Design review of an antibody Fv against bacterial UPF0235 protein A3B37_02380

The starting design is an antibody Fv that rests both its heavy chain (HC) and light chain (LC) on the bacterial UPF0235 protein A3B37_02380. The HC sits mainly against a helix and a neighboring strand, while the LC covers the N-terminal strand and a nearby loop. All structures and changes in binding described here are computed predictions, not experimental observations.

Target sequence: MKISVAVKTGAREERIEEILPSEYRVSVRERPIAGKANAAVVRALAAYFAVPQSAVSIRTGHTGRRKIIEIHTSP

Starting design: VH: EVQLVQSGAEVKKPGESLKISCKGSGYTFTQGNIGWVRQMPGKGLEWMGIIYPYFSDTRYSPSFQGQVTISADKSITTAYLQWSSLKASDTAMYYCARMSLQRAFDYWGQGTLVTVSS VL: DIVMTQTPLSSPVTLGQPASISCRSSQSLVDKFGTNYLSWLQQRPGQPPRLLIYDASNRASGVPDRFSGSGAGTDFTLKISRVEAEDVGVYYCMQRYQKPYTFGGGTKVEIK

Predicted starting complex, target first:
Amino acid sequence: MKISVAVKTGAREERIEEILPSEYRVSVRERPIAGKANAAVVRALAAYFAVPQSAVSIRTGHTGRRKIIEIHTSP
Amino acid sequence: EVQLVQSGAEVKKPGESLKISCKGSGYTFTQGNIGWVRQMPGKGLEWMGIIYPYFSDTRYSPSFQGQVTISADKSITTAYLQWSSLKASDTAMYYCARMSLQRAFDYWGQGTLVTVSS
Amino acid sequence: DIVMTQTPLSSPVTLGQPASISCRSSQSLVDKFGTNYLSWLQQRPGQPPRLLIYDASNRASGVPDRFSGSGAGTDFTLKISRVEAEDVGVYYCMQRYQKPYTFGGGTKVEIK
């Protein structure tokens, strides 16, 4: 399953807002340095979608605020 | 194994308050979102709302907004459904269910029958 | 709200024969990546609902391969290739394309 996310870093609280069925705004507390924000995005999405973190992969946009995320799901 | 265990059946009068529970086990509670579903006697299923324990965030169906409160206590891995003032029309079976993979409710509680008699 | 319409309301079947259940949504359930946000649930008499199919066509864990889901967009079908006695119950489609999540009215499968 693929989704697109727009990331806000350095936020006061972690949040996930569904804008459209496959489009999300993800707020994380971490700063946009050394992959910390990406790890936080993966954790937040894993919790939101109720999957292990290993099931959440950033496919594009590793350095940008807009990312395509793949969520691997088992039958 | 993943389990959702609900509190027991309730018999109440109109105007009384009620809080029913759904305890999750066998998974990381903050990685499982809990929905509440009503089934009136002899009727189909109605989605009431969902709680995201990781975010402490709750979303309601418009039909149930302001009618019930959905909450959770992460320290005891428990979600709640709560009425401040029950009506006879609240007589129904109430299920909690885990939203897996943001796709569907994959694990369901056994249900809590609430009977409100005037 | 997305309206989910199931047909038939009741499906009496002979043991070992196929059953087919239709679900139609009032708007498309497919996203820009091709995912259809539709589930099928089974509720046996006196039991809670059980997930059968997610994302229109994927069987949930422990669901026998005689159950299959198909369709896309607004039209979806659940098929049981050979109905067994344990398949008696009410079947619901459910959309999670947008909140509020909504269910079809149910289809009762029973043995005749």

Residues are numbered sequentially along each chain, not by an antibody scheme. In CDR-H2, HC Y52, Y54 and F55 gather around target E14 to I16 and the helix at A47 and Y48. HC N33 hydrogen-bonds to the backbone of target Y48, and HC L101 lies against target V51 and T73. LC F33 nestles among target K2, I3 and S22, while LC K32 and K99 form salt bridges with target E23 and E18, respectively. Each trial mutates the incumbent, the best design so far, and is compared with it.

1. LC F33R + LC Y54F is predicted to bind far more weakly. The first mutation replaces the CDR-L1 ring lying on target K2, I3 and S22 with a flexible cation, and the second alters a framework residue with no stable contact. The variant cannot be placed reliably on the target. Losing the ring is the likelier cause, though the pair does not isolate it.

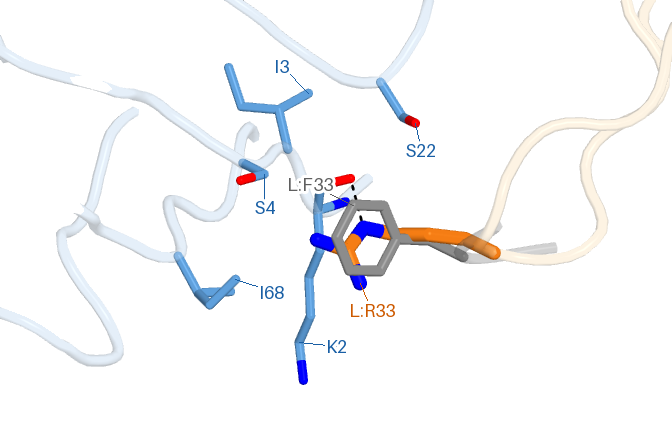
LC F33R, with the old side chain gray, the new one orange and target K2, I3, S4, S22 and I68 blue. Throughout, dashed lines are the polar contacts of just the one model drawn; the discussion ignores those that don't recur across predictions.

2. With LC F33S alone, predicted binding is much weaker, and again no dependable bound structure emerges. Serine is small and polar, so it probably cannot fill the space that phenylalanine occupies between the target's N-terminal strand and the loop at S22.

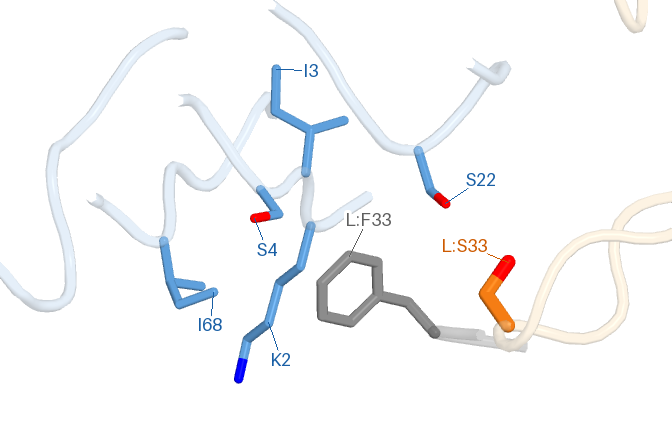
LC F33S beside target K2, I3, S4, S22 and I68.

3. HC Y52V + LC F33Y leaves predicted binding about the same. HC V52 still lies on target Y48, while LC Y33 keeps the ring's contacts and adds a hydrogen bond to target S4. The Fv shifts, bringing HC L101 onto target Y48 and F49 but breaking the HC N33 hydrogen bond. These gains and losses may cancel.

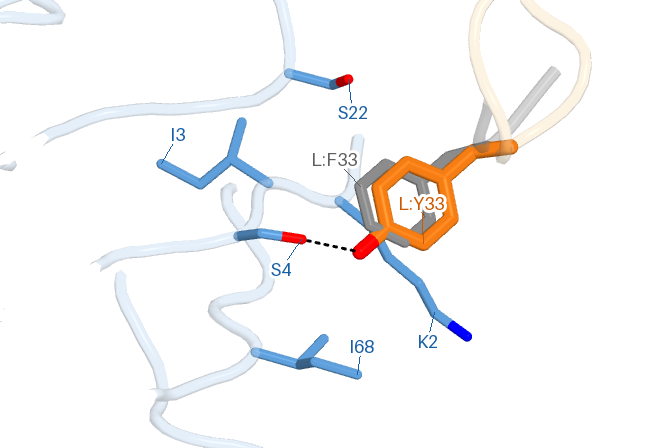
LC F33Y with target K2, I3, S4, S22 and I68.

4. LC F33E + LC Y37K is about as likely to bind as the incumbent, by the model. In a shifted pose, LC E33 lies along target M1 and K2, and LC position 37, also in CDR-L1, grazes target M1 instead of P21 and S22. HC L101 gains target M1, F49 and I71, while LC D31 leaves target S22 and LC K32 loses its hydrogen bond to target S4. The rearrangement may compensate for the missing ring.

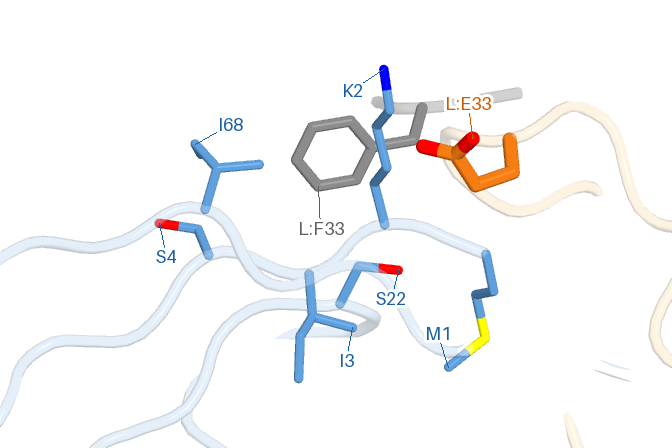
LC F33E near target M1, K2, I3, S4, S22 and I68.

5. For HC Y54I + HC Q102L, the modelled interaction is essentially unchanged. Isoleucine keeps target A47 but gives up tyrosine's packing and hydrogen bond with target E14. In CDR-H3, leucine settles on target M1 and T73, where glutamine only brushed target F49. As the Fv moves, HC L101 and LC Y97 gain nonpolar contacts and HC N33 loses its hydrogen bond, apparently an even trade.

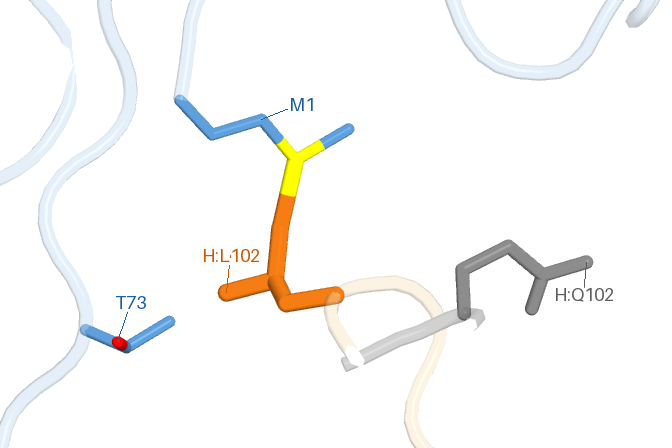
HC Q102L with target M1 and T73, the old binder overlaid on the new pose.

6. HC Q31M + LC R59V is computed to be roughly neutral. In CDR-H1, methionine rests on target A46 and A47, replacing glutamine's glancing contacts with target A47, A50 and V51, and HC L101 picks up target F49. LC position 59, in CDR-L2, makes no lasting contact in either form. The contacts do not explain why the added packing brings no benefit.

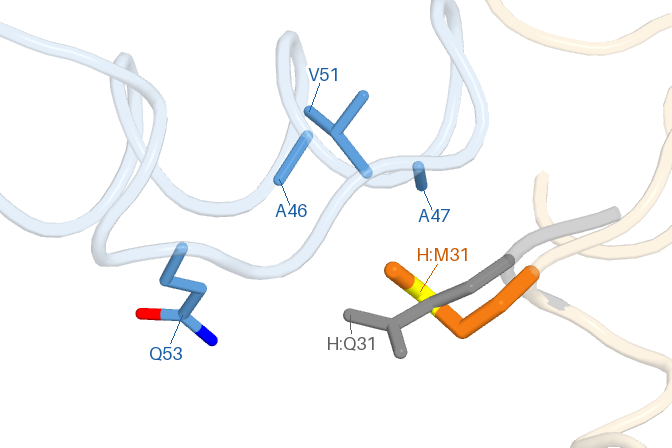
HC Q31M alongside target A46, A47, V51 and Q53.

7. HC R103K + LC F33V is computed to be strongly unfavorable, and no reliable pose is found. HC R103, in CDR-H3, only skims target M1, and lysine preserves its charge. Suspicion therefore falls on LC V33, which is hydrophobic but probably too short to span the ring's site. The starting design remains the incumbent.

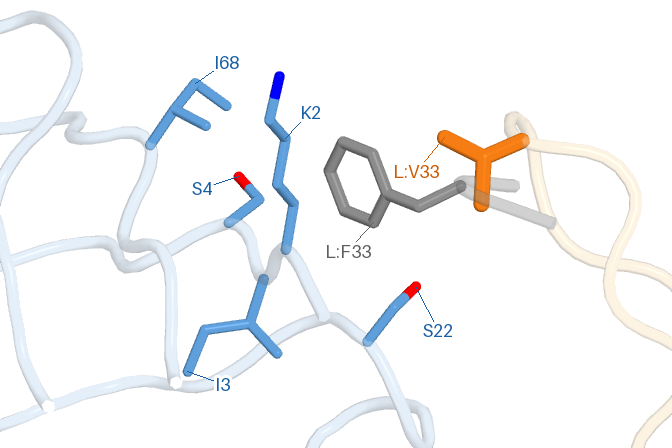
LC F33V among target K2, I3, S4, S22 and I68.

8. HC F55Q + LC K99R is predicted to bind more tightly, and both mutations enter the incumbent. Glutamine gives up phenylalanine's contacts with target E14, A44 and Y48, keeps R15 and I16, and hydrogen-bonds to the I16 backbone. In CDR-L3, arginine exchanges lysine's salt bridge with target E18 for a bond to its backbone. The pose shifts: HC D57 pairs with target R15, HC Y54 gains target Y48 and HC L101 gains target F49. HC N33 and Y52 lose their hold on target Y48, and HC Y54 its bond to target E14. Engaging the strand's backbone plausibly helps, but neither mutation can be credited alone.

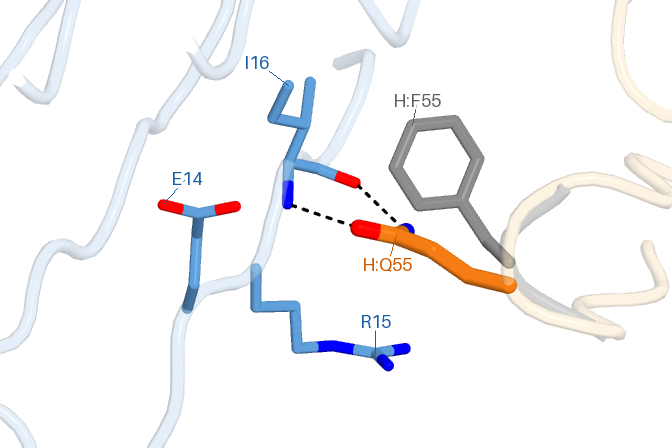
HC F55Q with target E14, R15 and I16, the old binder overlaid on the new pose.

9. HC R103K by itself makes no appreciable difference to predicted binding. Neither side chain holds a contact with the target in this pose. Although the incumbent has changed since trial 7, this supports attributing that loss to LC F33V.

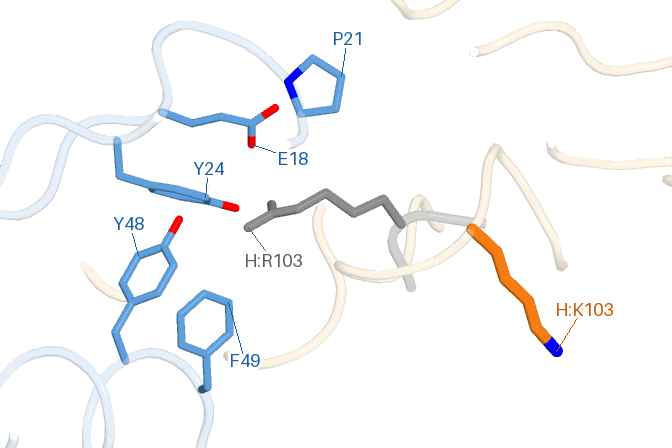
HC R103K shown with target E18, P21, Y24, Y48 and F49.

10. HC R103W + LC F33S is far less likely to bind, by the model. The incumbent's LC F33 touches target I68 as well as K2, I3 and S22, whereas the variant has no trustworthy pose. Serine alone produces such a loss in trial 2, and a bulky tryptophan at the noncontacting HC position fails to rescue it.

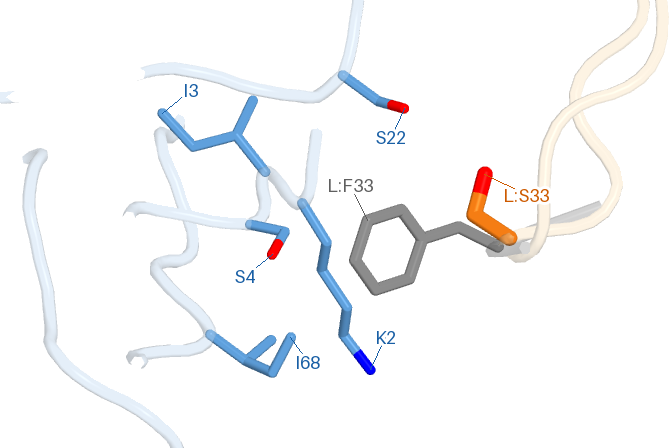
LC F33S with target K2, I3, S4, S22 and I68.

11. After LC K32G, predicted binding stays about level. Glycine removes the CDR-L1 side chain along with the hydrogen bond to target S4. That bond appears dispensable, perhaps because water satisfies a flexible lysine nearly as well. The incumbent keeps its lysine.

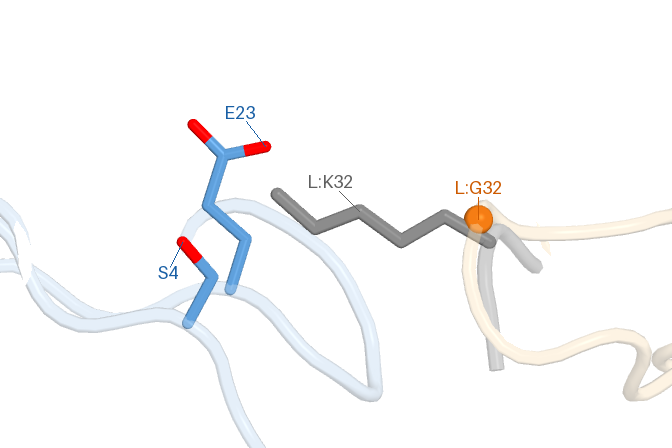
LC K32G near target S4 and E23.

12. With HC L101H, the modelled interaction gets stronger, and the mutation is carried forward. Leucine at this CDR-H3 position lies against target F49, while histidine meets both Y48 and F49. Its flat, partly polar ring probably suits this aromatic end of the helix better than a branched aliphatic group does. Here the gain belongs to a single mutation.

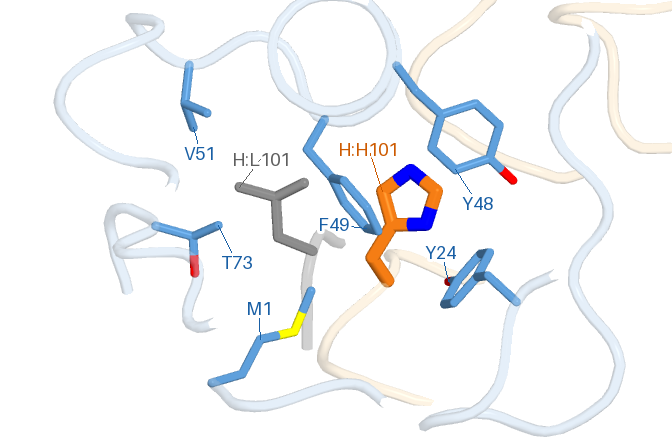
HC L101H among target M1, Y24, Y48, F49, V51 and T73.

13. HC Y54P + LC Y37F makes predicted binding much weaker. Proline loses tyrosine's packing against target A47 and Y48 and may also distort CDR-H2. LC F37 stays on target P21 as tyrosine does, though LC Q98 comes away from target L20. The lost helix contact is the more plausible cause, but it is not tested separately.

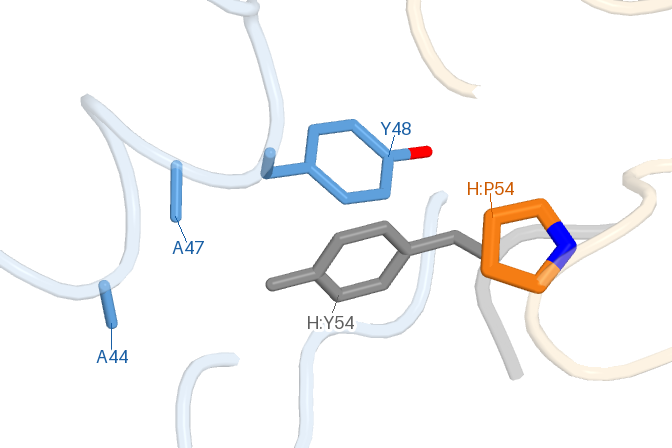
HC Y54P beside target A44, A47 and Y48.

14. LC R99D is computed to be unfavorable. Aspartate cannot donate arginine's hydrogen bond to the backbone of target E18, and its charge is probably unwelcome beside that acidic residue. The Fv shifts, with HC Q31, G32 and Y52 making new helix contacts, while HC Y52 leaves target E18 and HC Y54 leaves target A47 and Y48. One LC mutation thus rearranges the HC interface too.

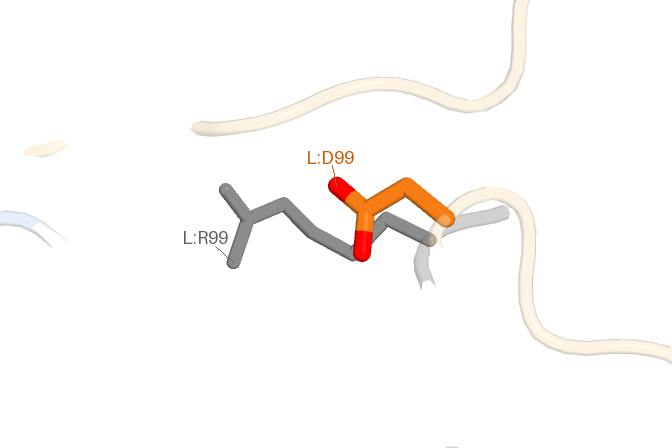
LC R99D, with the old binder overlaid on the new pose.

15. HC Q55D + HC Q102M is predicted to bind far more weakly. Aspartate, shorter and lacking an amide donor, loses glutamine's packing on target R15 and I16 and its backbone bond. Methionine forfeits the hydrogen bond that HC Q102 now makes to target T73. The HC D57 salt bridge and the LC Q98 contact also disappear. Either glutamine, or both, could account for the loss.

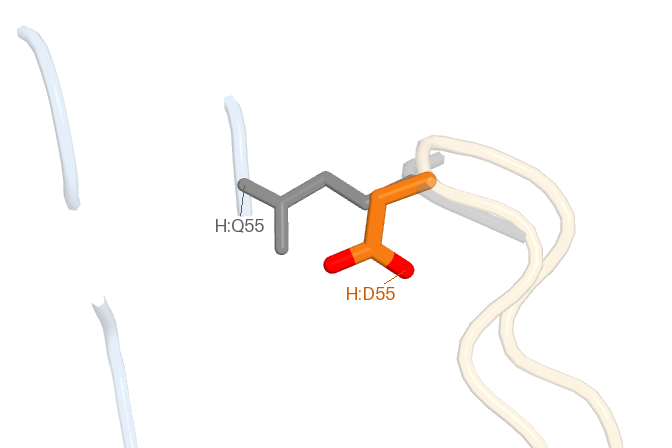
HC Q55D, with the old binder overlaid on the new pose.

16. Under HC Y54M + LC R96W, the modelled interaction gets weaker. Methionine retains target A47 and Y48, and the CDR-L3 tryptophan lies against target P21, which arginine only grazes. HC Y52 gains a hydrogen bond to target E18 and HC Q102 reaches target M1, while LC Q98 loses target L20. These contacts offer no clear explanation for the decline.

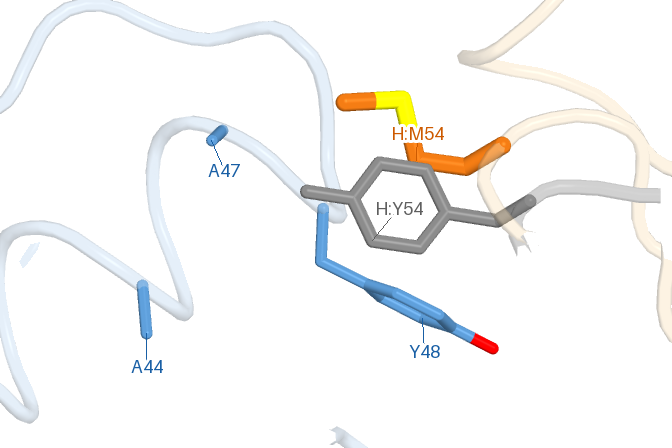
HC Y54M with target A44, A47 and Y48.

17. HC D57E + LC R99K is less likely to bind, by the model. The longer CDR-H2 acid keeps its salt bridge with target R15, but lysine scarcely reaches target E18 and loses the backbone bond. HC Y52 and LC Q98 slip off target E18 and L20, respectively. Together with trial 14, this suggests that arginine supplies useful reach and hydrogen bonding beyond its charge, although HC E57 may share responsibility.

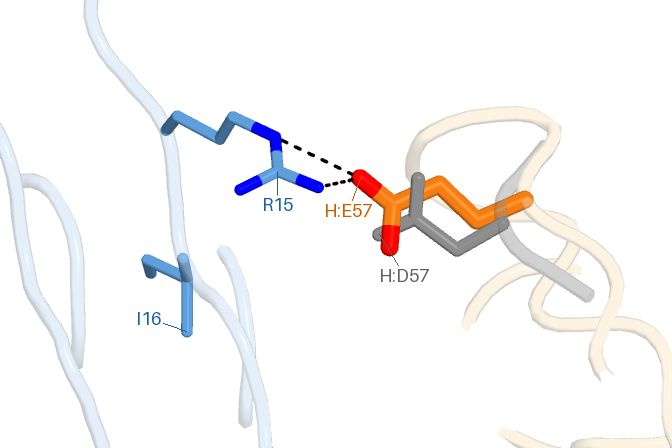
HC D57E beside target R15 and I16.

18. HC Q31S + HC Y54F is computed to be favorable and becomes the incumbent. Serine only skirts target Y48, F49 and A50, and HC T28 takes over glutamine's packing on A50. Phenylalanine keeps target A47 and Y48, so those contacts do not need tyrosine's hydroxyl. A smaller CDR-H1 residue and a less polar ring may fit the helix better, but their contributions are not separated.

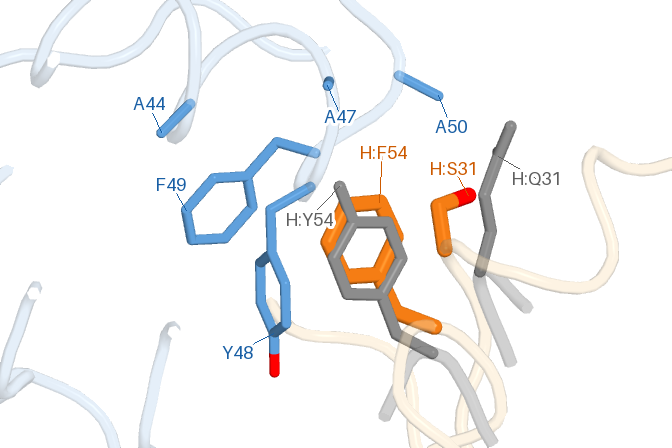
HC Q31S + HC Y54F with target A44, A47, Y48, F49 and A50.

The best design overall is that of trial 18, carrying HC Q31S + HC Y54F + HC F55Q + HC L101H + LC K99R. It is predicted to bind far more tightly than the starting design, and its interface is modelled with confidence.

Final design: VH: EVQLVQSGAEVKKPGESLKISCKGSGYTFTSGNIGWVRQMPGKGLEWMGIIYPFQSDTRYSPSFQGQVTISADKSITTAYLQWSSLKASDTAMYYCARMSHQRAFDYWGQGTLVTVSS VL: DIVMTQTPLSSPVTLGQPASISCRSSQSLVDKFGTNYLSWLQQRPGQPPRLLIYDASNRASGVPDRFSGSGAGTDFTLKISRVEAEDVGVYYCMQRYQRPYTFGGGTKVEIK

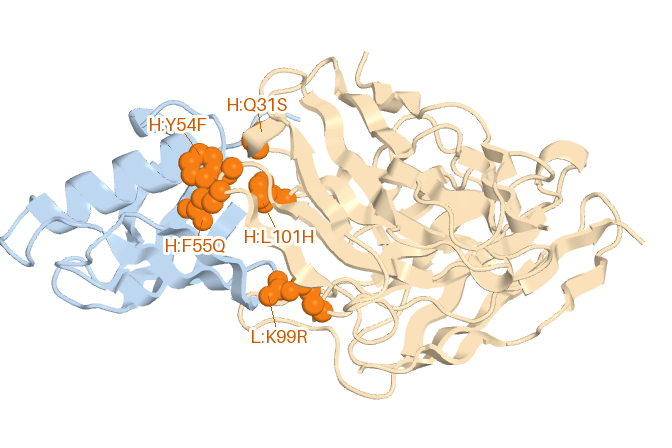
The whole final complex, with the target pale blue, the binder pale orange and side chains that differ from the start as orange spheres.

The predictions favor a binder that places rings on the target's helix and N-terminal strand, with polar partners along the strand from R15 to E18. At the helix, they favor HC F54 against target A47 and Y48, and HC H101 against target Y48 and F49, where it also hydrogen-bonds to target Y24 in the final model. LC position 33 is best kept aromatic, between target K2, I3, S22 and I68. Variants with serine, valine or arginine there fare far worse, and glutamate is tolerated in its one test, with LC Y37K and a shifted pose.

Along the strand, the preferred side chains reach the backbone and complement the charges. HC Q55 bonds to the backbone of target I16, and LC R99 engages both backbone and side chain of target E18. HC D57 and R59 pair with target R15 and E17, and elsewhere HC Q102 bonds to target T73. LC K32 and HC R103 each tolerate the single substitution tried. The predictions argue against aspartate at LC 99 and, less certainly because the mutations come in pairs, against aspartate at HC 55 or proline at HC 54. Extra nonpolar contact alone does not reliably strengthen predicted binding.